The target was the indolepyruvate ferredoxin oxidoreductase subunit alpha of an unclassified Streptomyces.

Target sequence: MSYVITASCVDRKDRSCMAACPVDCIDTTDGDRMVYIDAELCIDCGSCLVSCPVDAPKSRGSLDGGEEPFAAINDLWYEDPDAARAEVASHVGEAP

Starting antibody Fv, numbered sequentially along each chain: VH: QVQLVESGGGVVQPGGSLRLSCAASGFPGKIRNMHWVRQVPGKGLEWVAIIIGILGEKYYADSVQGRFTISRDNSKKTLFLRMNSLRAEDTAVYYCAKARFLEDGFAYWGQGTLVTVSS VL: DIQMTQSPSTLSASVGDRVTITCRASQGIDDDLAWYQQKPGKAPKLLIYKATNLQSGVPSRFSGSGSGTEFTLTITSLQPEDFATYYCQQDDYPFTFGQGTKVEIK

Folding the sequences together gives this model.
């Protein structure tokens, strides 16, 4: 099981989680509104959650209904980042 | 669009060395699990090597073990195959290949690069 | 080493035919099997992964079945673009390919 970056990261992008990740499995670009966890590399350690001031990282097993779409969004970004960005906008609205 | 582009093929004498590159693009993040596969012209496919996972564990076909080295450079998103002690039977088109994220099967292949080992 | 043996090596068929290709593993591989199509001068194209899952963009006339040591690729109504060589592969170490099955026009 891996961690997922959820909606509270969108337009915040604190990035403390990226520095805390021991396997560097969290990535983003300047054009993205959030960071994304690579489920293929994540070791399920939870350091990202501990470090995030907005509690955006969550274990997949603890997602609630409002957070569940973000599991698919994190995974989609690593295959099709434009589609992932569209899904983010669909769930939280267009960037200001 | 994921794209894989091989380069570095050419003609080399037996006992020689060559380094192949596979430039990967169209997906974010790091190179994860990637493969080299070869095909002698007019013959079947032969798996050659994989680099896998966080630690970059490497596995090889018996036919190339000890002679070939797979590696990656995530800063350049490039996969490599260093081929030493080349033999005539290493003559083939060499492909790099990868799966879709979190799926199995080699969904993405490059166009291949020809290596010819002849005197 | 695992050996992957395909049958037949060559198959002659007509447009509209039902075509069946088999792949046998020398030891059990669960569902870790992929099928590929290859046309001359082109890289292989993934058709089926995990023995039965149709890859996105692959026509529904292709299907895969089997597990363990016996696997089948079926084309239910052969089309002109399906004349090609087909390979099975154990999709786990040592990632062995079958020797191929050439499907030719009758």
């Amino acid at each position: 099981m891996s961690y997922v970056i959820t909606a509270s990261c969108v337009d915040r992008k604190d990035r403390s989680c990226m520095a805390a990740c021991p396997v560097d499995c969290i990535d983003t670009t300047d054009g993205d509104r959030m960071v994304y966890i690579d489920a293929e590399l994540c070791i399920d350690c939870g350091s990202c959650l501990v470090s995030c001031p907005v509690d955006a990282p969550k274990s997949r097993g603890s997602l609630d209904g409002g957070e569940e779409p973000f599991a698919a969004i994190n995974d989609l970004w690593y295959e099709d980042p434009d589609a992932a960005r569209a899904e983010v906008a669909s769930h939280v609205g267009e960037a200001p | 669009q994921v794209q894989l582009v091989e380069s570095g093929g050419g003609v080399v004498q037996p006992g020689g060395s060559l380094r192949l590159s596979c430039a990967a693009s169209g997906f974010p993040g790091k190179i994860r699990n990637m493969h080299w596969v070869r095909q002698v012209p007019g013959k079947g496919l032969e798996w050659v090597a994989i680099i896998i996972g966080i630690l970059g564990e490497k596995y090889y076909a018996d036919s190339v073990q000890g002679r070939f080295t797979i590696s990656r450079d995530n800063s350049k998103k490039t996969l490599f195959l260093r081929m030493n002690s080349l033999r005539a039977e290493d003559t083939a088109v060499y492909y790099c290949a990868k799966a879709r994220f979190l799926e199995d099967g080699f969904a993405y292949w490059g166009q291949g690069t020809l290596v010819t080992v002849s005197s | 080493d695992i050996q992957m043996t395909q049958s037949p090596s060559t198959l002659s068929a007509s447009v509209g035919d039902r075509v069946t290709i088999t792949c046998r593993a020398s030891q059990g591989i669960d569902d870790d099997l992929a099928w590929y199509q290859q046309k001359p001068g082109k890289a292989p194209k993934l058709l089926i992964y995990k023995a039965t899952n149709l890859q996105s963009g692959v026509p529904s006339r292709f299907s895969g079945s089997g597990s363990g040591t016996e696997f089948t690729l079926t084309i239910t109504s052969l089309q002109p673009e399906d004349f090609a060589t087909y390979y099975c592969q154990q999709d786990d170490y040592p990632f062995t390919f079958g020797q191929g099955t050439k499907v030719e026009i009758k």

All structures and binding outcomes described here were predicted by computation, and none was measured experimentally.

The first trial made the heavy-chain substitution P28G in CDR-H1, where the proline had rested against target W77, Y78 and P81. The variant scored above the starting design and became the reference. G28 gave up that packing but formed backbone-to-backbone hydrogen bonds with target W77 and Y78, probably because removing the ring freed an amide NH and let the loop approach the helix. Elsewhere, heavy-chain K30 gained a salt bridge to target D27 and heavy-chain F101 gained packing against target E79, while heavy-chain F101 and L102 lost theirs against target A39.

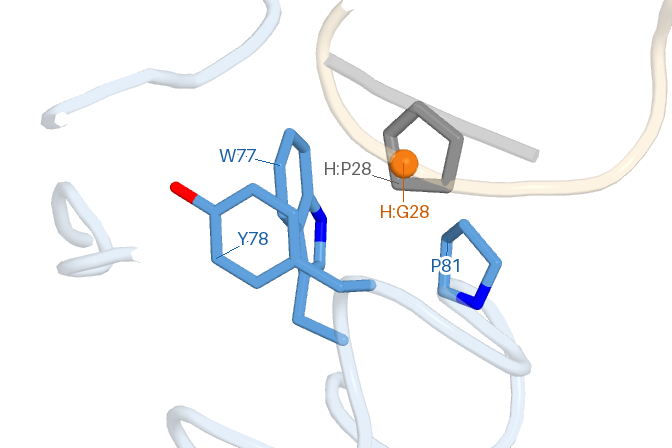
Heavy-chain P28G is shown with the old side chain in gray, the new residue in orange, and target W77, Y78 and P81 in blue. The close-ups each come from a single predicted structure, whose polar contacts are dashed; only those that persist from model to model count as bonds in the text.

Heavy-chain F101H altered a CDR-H3 residue that contacted target D38, E40, D75, Y78 and E79 and hydrogen-bonded to E79 through its backbone. It scored far below the reference, and no reliable binding mode emerged. The smaller, more polar imidazole may have been unable to reproduce the broad packing of the phenyl ring.

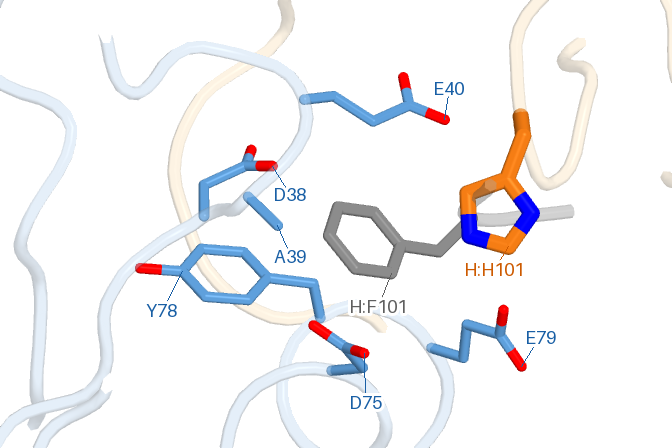
Heavy-chain F101H is shown with target D38, A39, E40, D75, Y78 and E79.

In CDR-H1, heavy-chain G29I replaced a glycine that only grazed target D27, W77 and Y78. The substitution was predicted to be strongly deleterious. The antibody could not be placed with confidence, which suggested that a branched side chain crowded the site or distorted the loop.

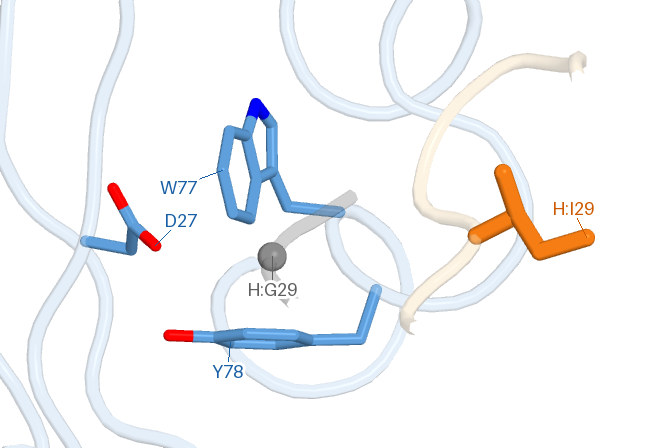
Heavy-chain G29I is laid onto the reference pose beside target D27, W77 and Y78.

The fourth trial, heavy-chain G26H, changed another CDR-H1 glycine, this one in marginal contact with target E79 and P81. It was predicted to be neutral and was not carried forward. The histidine merely brushed target E79, D80 and P81, apparently too lightly to matter.

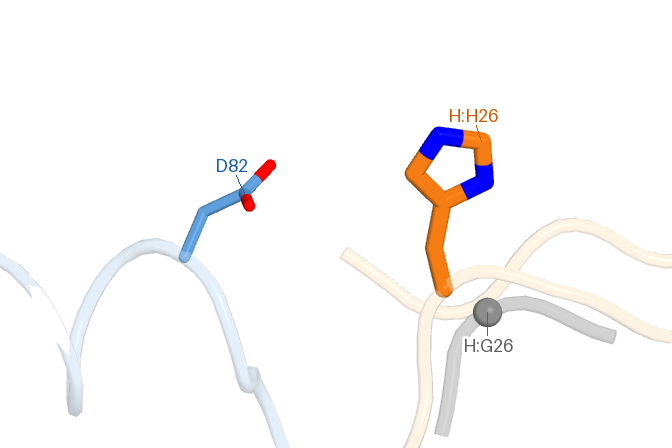
Heavy-chain G26H is shown with target D82.

Heavy-chain G28L put a leucine where glycine had hydrogen-bonded to the backbone of target W77 and Y78. This variant scored far below the reference and gave no dependable model of the complex. The added bulk probably obstructed the close approach of the main chains.

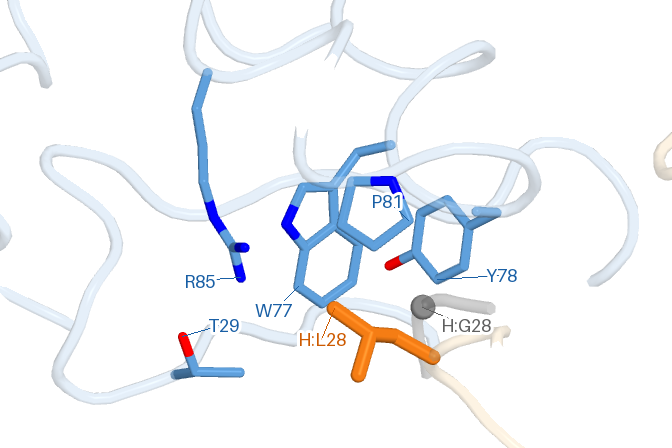
Heavy-chain G28L is shown with target T29, W77, Y78, P81 and R85.

With heavy-chain G29S, a small polar residue replaced the glycine that lay lightly against target D27, W77 and Y78. The predicted effect was severely deleterious, and the binding geometry was uncertain. Since serine fared like isoleucine, large size alone seemed an insufficient explanation.

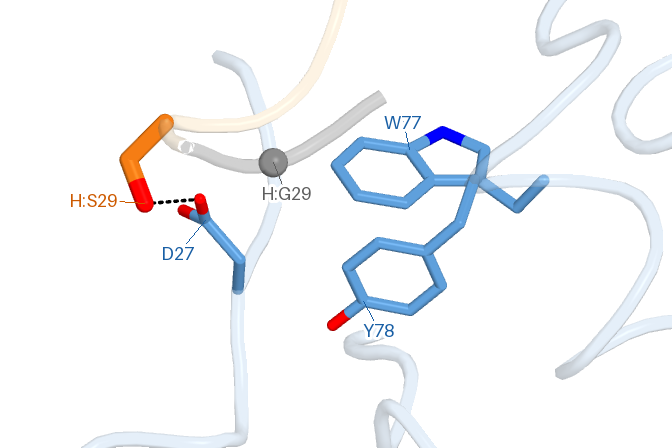
Heavy-chain G29S appears beside target D27, W77 and Y78.

Heavy-chain G28R introduced a long, cationic side chain at the backbone contact with target W77 and Y78. It scored far below the reference, with no convincing bound arrangement. Although the target site was acidic, positive charge apparently could not compensate for bulk at this position.

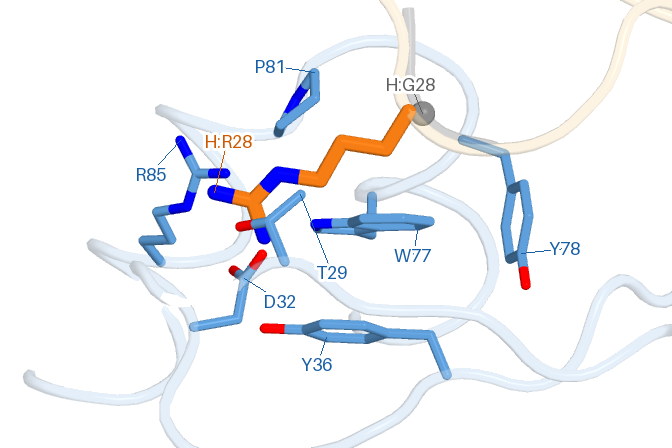
Heavy-chain G28R is overlaid on the reference pose with target T29, D32, Y36, W77, Y78, P81 and R85.

The eighth trial, heavy-chain G29A, added just a methyl group to the glycine bordering target D27, W77 and Y78. This too was predicted to be strongly deleterious, leaving the complex poorly defined. The loop may have needed backbone angles that only glycine readily adopts, or may have lacked room for any β-carbon.

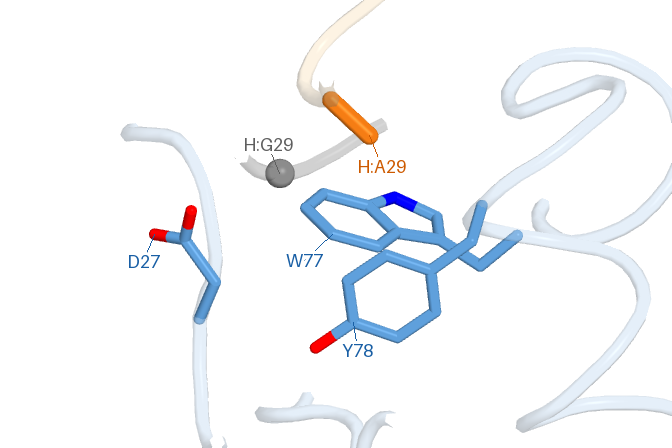
Heavy-chain G29A is shown with target D27, W77 and Y78.

Heavy-chain G28F placed an aromatic ring on the residue whose backbone paired with target W77 and Y78. The variant scored far below the reference and could not be positioned reliably. Aliphatic, charged and aromatic replacements had now behaved alike, consistent with a shortage of space whatever the side-chain chemistry.

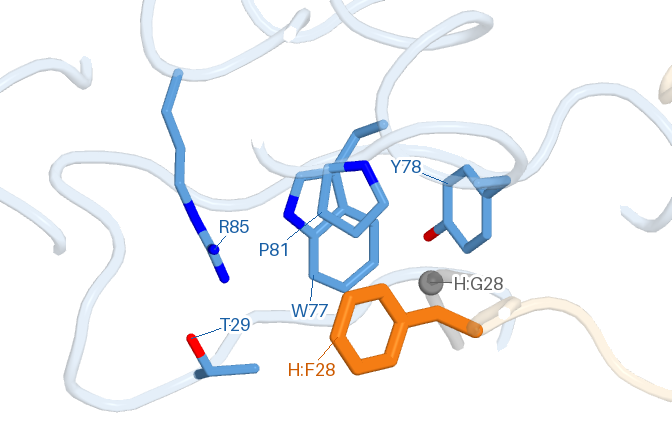
Heavy-chain G28F is drawn with target T29, W77, Y78, P81 and R85.

At the end of CDR-H3, heavy-chain Y108N replaced a tyrosine that packed against target E79 and hydrogen-bonded to it. The change was predicted to be highly deleterious, and no trustworthy pose resulted. Asparagine can also donate hydrogen bonds, but it was probably too short to reach the carboxylate and offered no ring for packing.

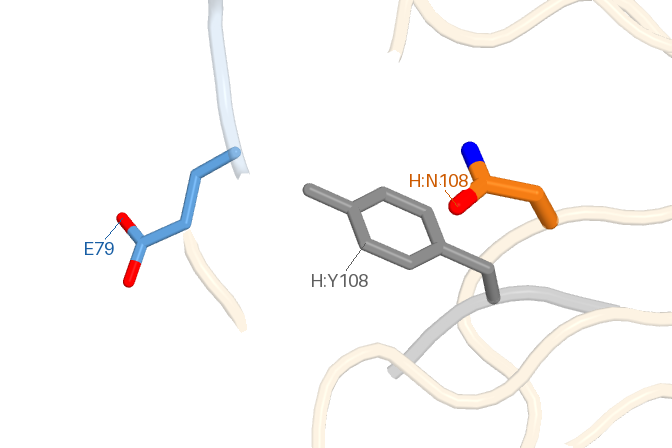
Heavy-chain Y108N is shown with target E79.

Also in CDR-H3, heavy-chain R100Y exchanged an arginine that lay against target E79 and formed a salt bridge with it. The design scored far below the reference. Tyrosine preserved the packing but not the salt bridge, implying that charge pairing was the more important contribution of the arginine.

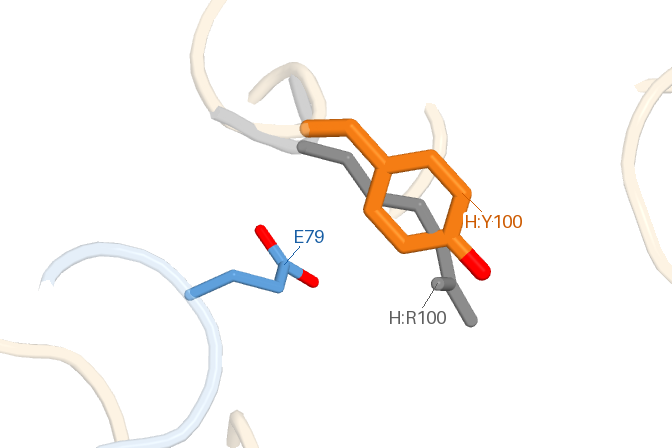
Heavy-chain R100Y appears beside target E79.

Heavy-chain G26M returned to the glycine that skirted target E79 and P81. Methionine was predicted to be strongly deleterious, and the placement of the antibody became uncertain. The contacts did not explain why this position accepted histidine but not methionine.

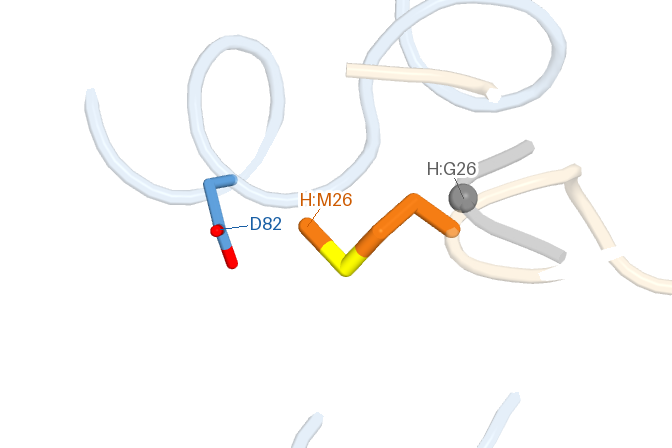
Heavy-chain G26M is laid onto the reference pose with target D82.

The thirteenth trial made heavy-chain R32Y in CDR-H1, where arginine formed salt bridges with target D38 and E40 and packed against E40 and L41. It scored far below the reference and yielded no credible complex. An uncharged ring presumably left these neighboring carboxylates without their counter-charge.

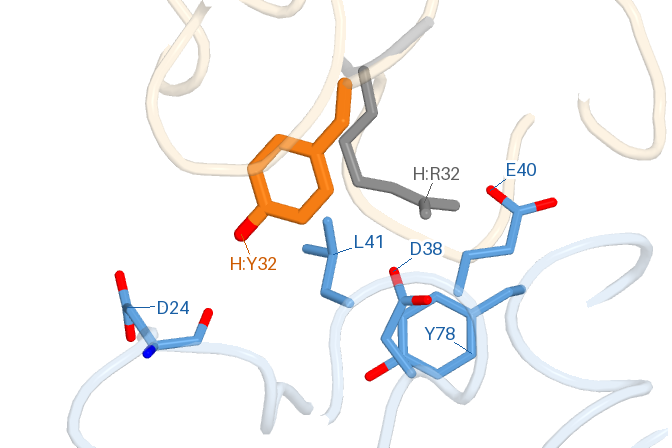
Heavy-chain R32Y is overlaid on the reference pose with target D24, D38, E40, L41 and Y78.

Heavy-chain R32K replaced the same arginine, the partner of target D38, E40 and L41, with lysine. The substitution was predicted to be strongly beneficial, and the variant, carrying both P28G and R32K, became the reference. K32 kept the salt bridges to target D38 and E40 and the contact with L41, while its other packing shifted from E40 to D38. A compact ammonium group may have fitted between the carboxylates better than the broad guanidinium, although this modest rearrangement did not fully account for so large a gain.

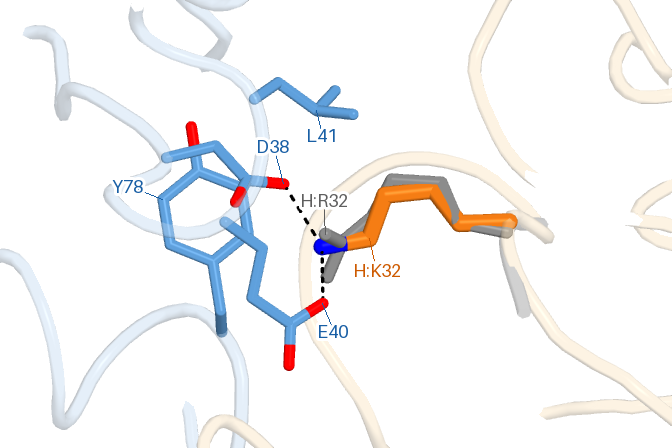
Heavy-chain R32K is shown with target D38, E40, L41 and Y78.

On this background, heavy-chain R100D reversed the charge of the residue salt-bridged to target E79. The variant scored far below the new reference, without a well-defined binding mode. As with tyrosine, the loss of positive charge was the likely cause, here perhaps compounded by repulsion between carboxylates.

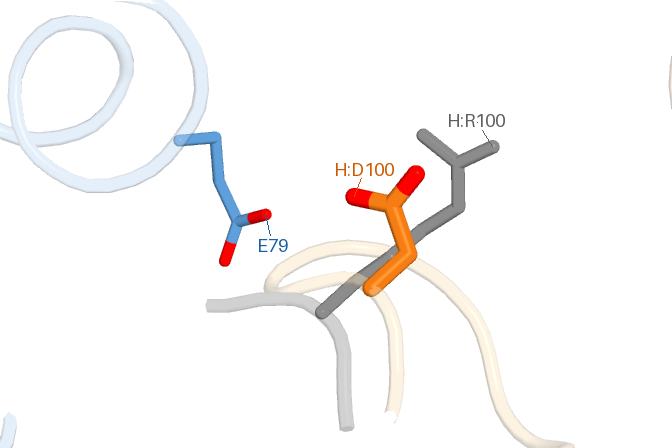
Heavy-chain R100D is drawn with target E79.

Heavy-chain G29F put phenylalanine in place of the glycine that scarcely met target D27, W77 and Y78. It was predicted to be severely deleterious and gave no reliable structure of the complex. Together with isoleucine, serine and alanine, it pointed to a need for glycine itself.

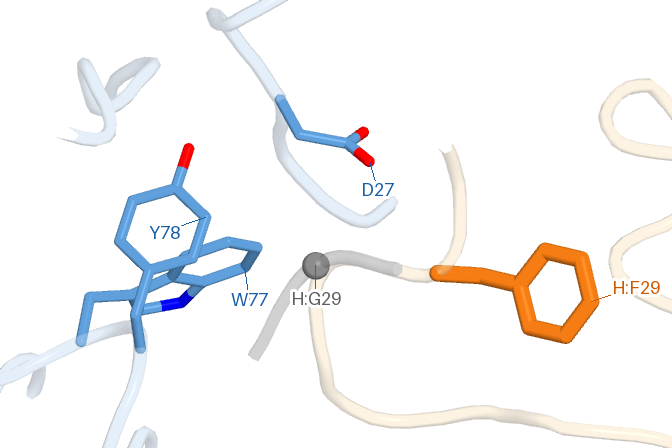
Heavy-chain G29F is shown with target D27, W77 and Y78.

In CDR-H3, heavy-chain L102F enlarged a residue that packed against target E40 and D75 and hydrogen-bonded to E40 through its backbone. The variant scored below the reference and was not retained. Phenylalanine kept these interactions and added contact with target A39, so the contacts alone did not explain the decline, though the rigid ring may have fitted less comfortably.

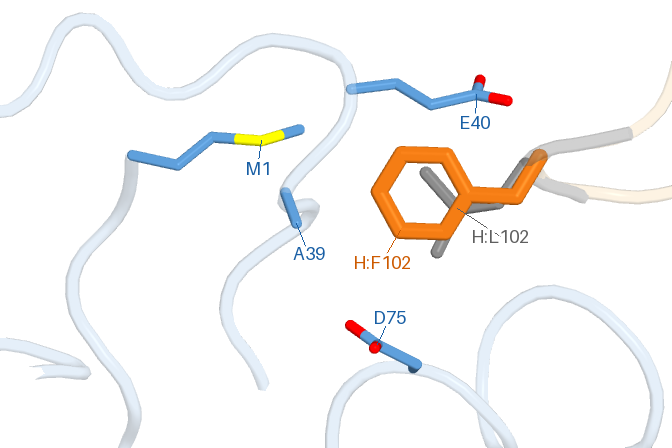
Heavy-chain L102F appears with target M1, A39, E40 and D75.

Heavy-chain I54L moved the side-chain branch of a CDR-H2 residue that rested on target L41. It scored about level with the reference, which was kept. Leucine contacted target V23 instead, apparently trading one hydrophobic contact for another of similar value.

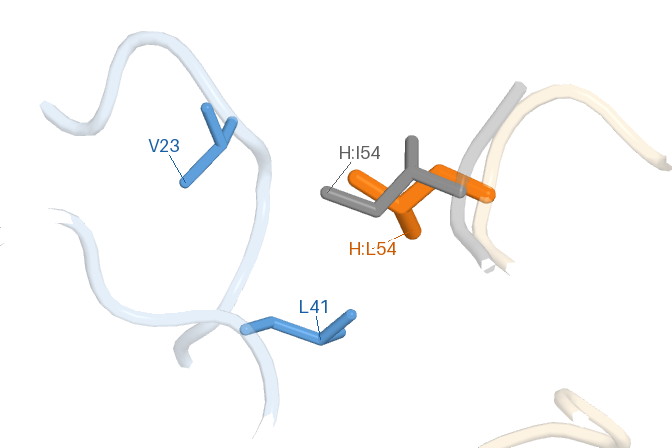
Heavy-chain I54L is shown with target V23 and L41.

The best design overall combined heavy-chain P28G and R32K with the unchanged light-chain sequence. It scored far above the starting design, and its interface was predicted with confidence.

Final design: VH: QVQLVESGGGVVQPGGSLRLSCAASGFGGKIKNMHWVRQVPGKGLEWVAIIIGILGEKYYADSVQGRFTISRDNSKKTLFLRMNSLRAEDTAVYYCAKARFLEDGFAYWGQGTLVTVSS VL: DIQMTQSPSTLSASVGDRVTITCRASQGIDDDLAWYQQKPGKAPKLLIYKATNLQSGVPSRFSGSGSGTEFTLTITSLQPEDFATYYCQQDDYPFTFGQGTKVEIK

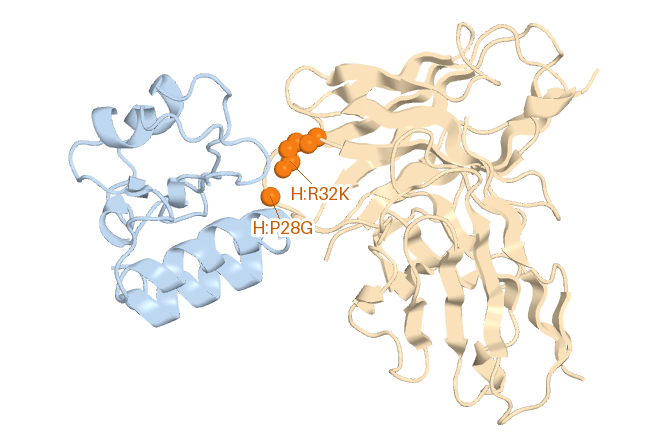
The whole final complex is shown with the target in pale blue, the antibody in pale orange, and heavy-chain P28G and R32K marked by orange spheres.

Taken together, the predictions favored a binder that met this acidic surface with well-placed positive charges, with the heavy-chain loops carrying the interface. Heavy-chain K30 paired with target D27, heavy-chain K32 with target D38 and E40, where lysine was much preferred to arginine, and heavy-chain R100 with target E79. That glutamate also took hydrogen bonds from heavy-chain Y108 and the backbone of heavy-chain F101. For packing, the predictions favored phenylalanine at heavy-chain 101, spanning target D38 to E40 and the helix bearing D75 and Y78, and leucine at heavy-chain 102, against target E40 and D75. Either isoleucine or leucine served at heavy-chain 54, near target L41 and V23.

Beside target W77 and Y78, the predictions favored glycine at heavy-chain 28, which bonded backbone to backbone, and at heavy-chain 29, which tolerated none of its replacements despite making little contact. Within the heavy chain, they argued against bulk at 28, side chains at 29, loss of positive charge at 32 or 100, smaller polar residues at 101 or 108, phenylalanine at 102 and methionine at 26.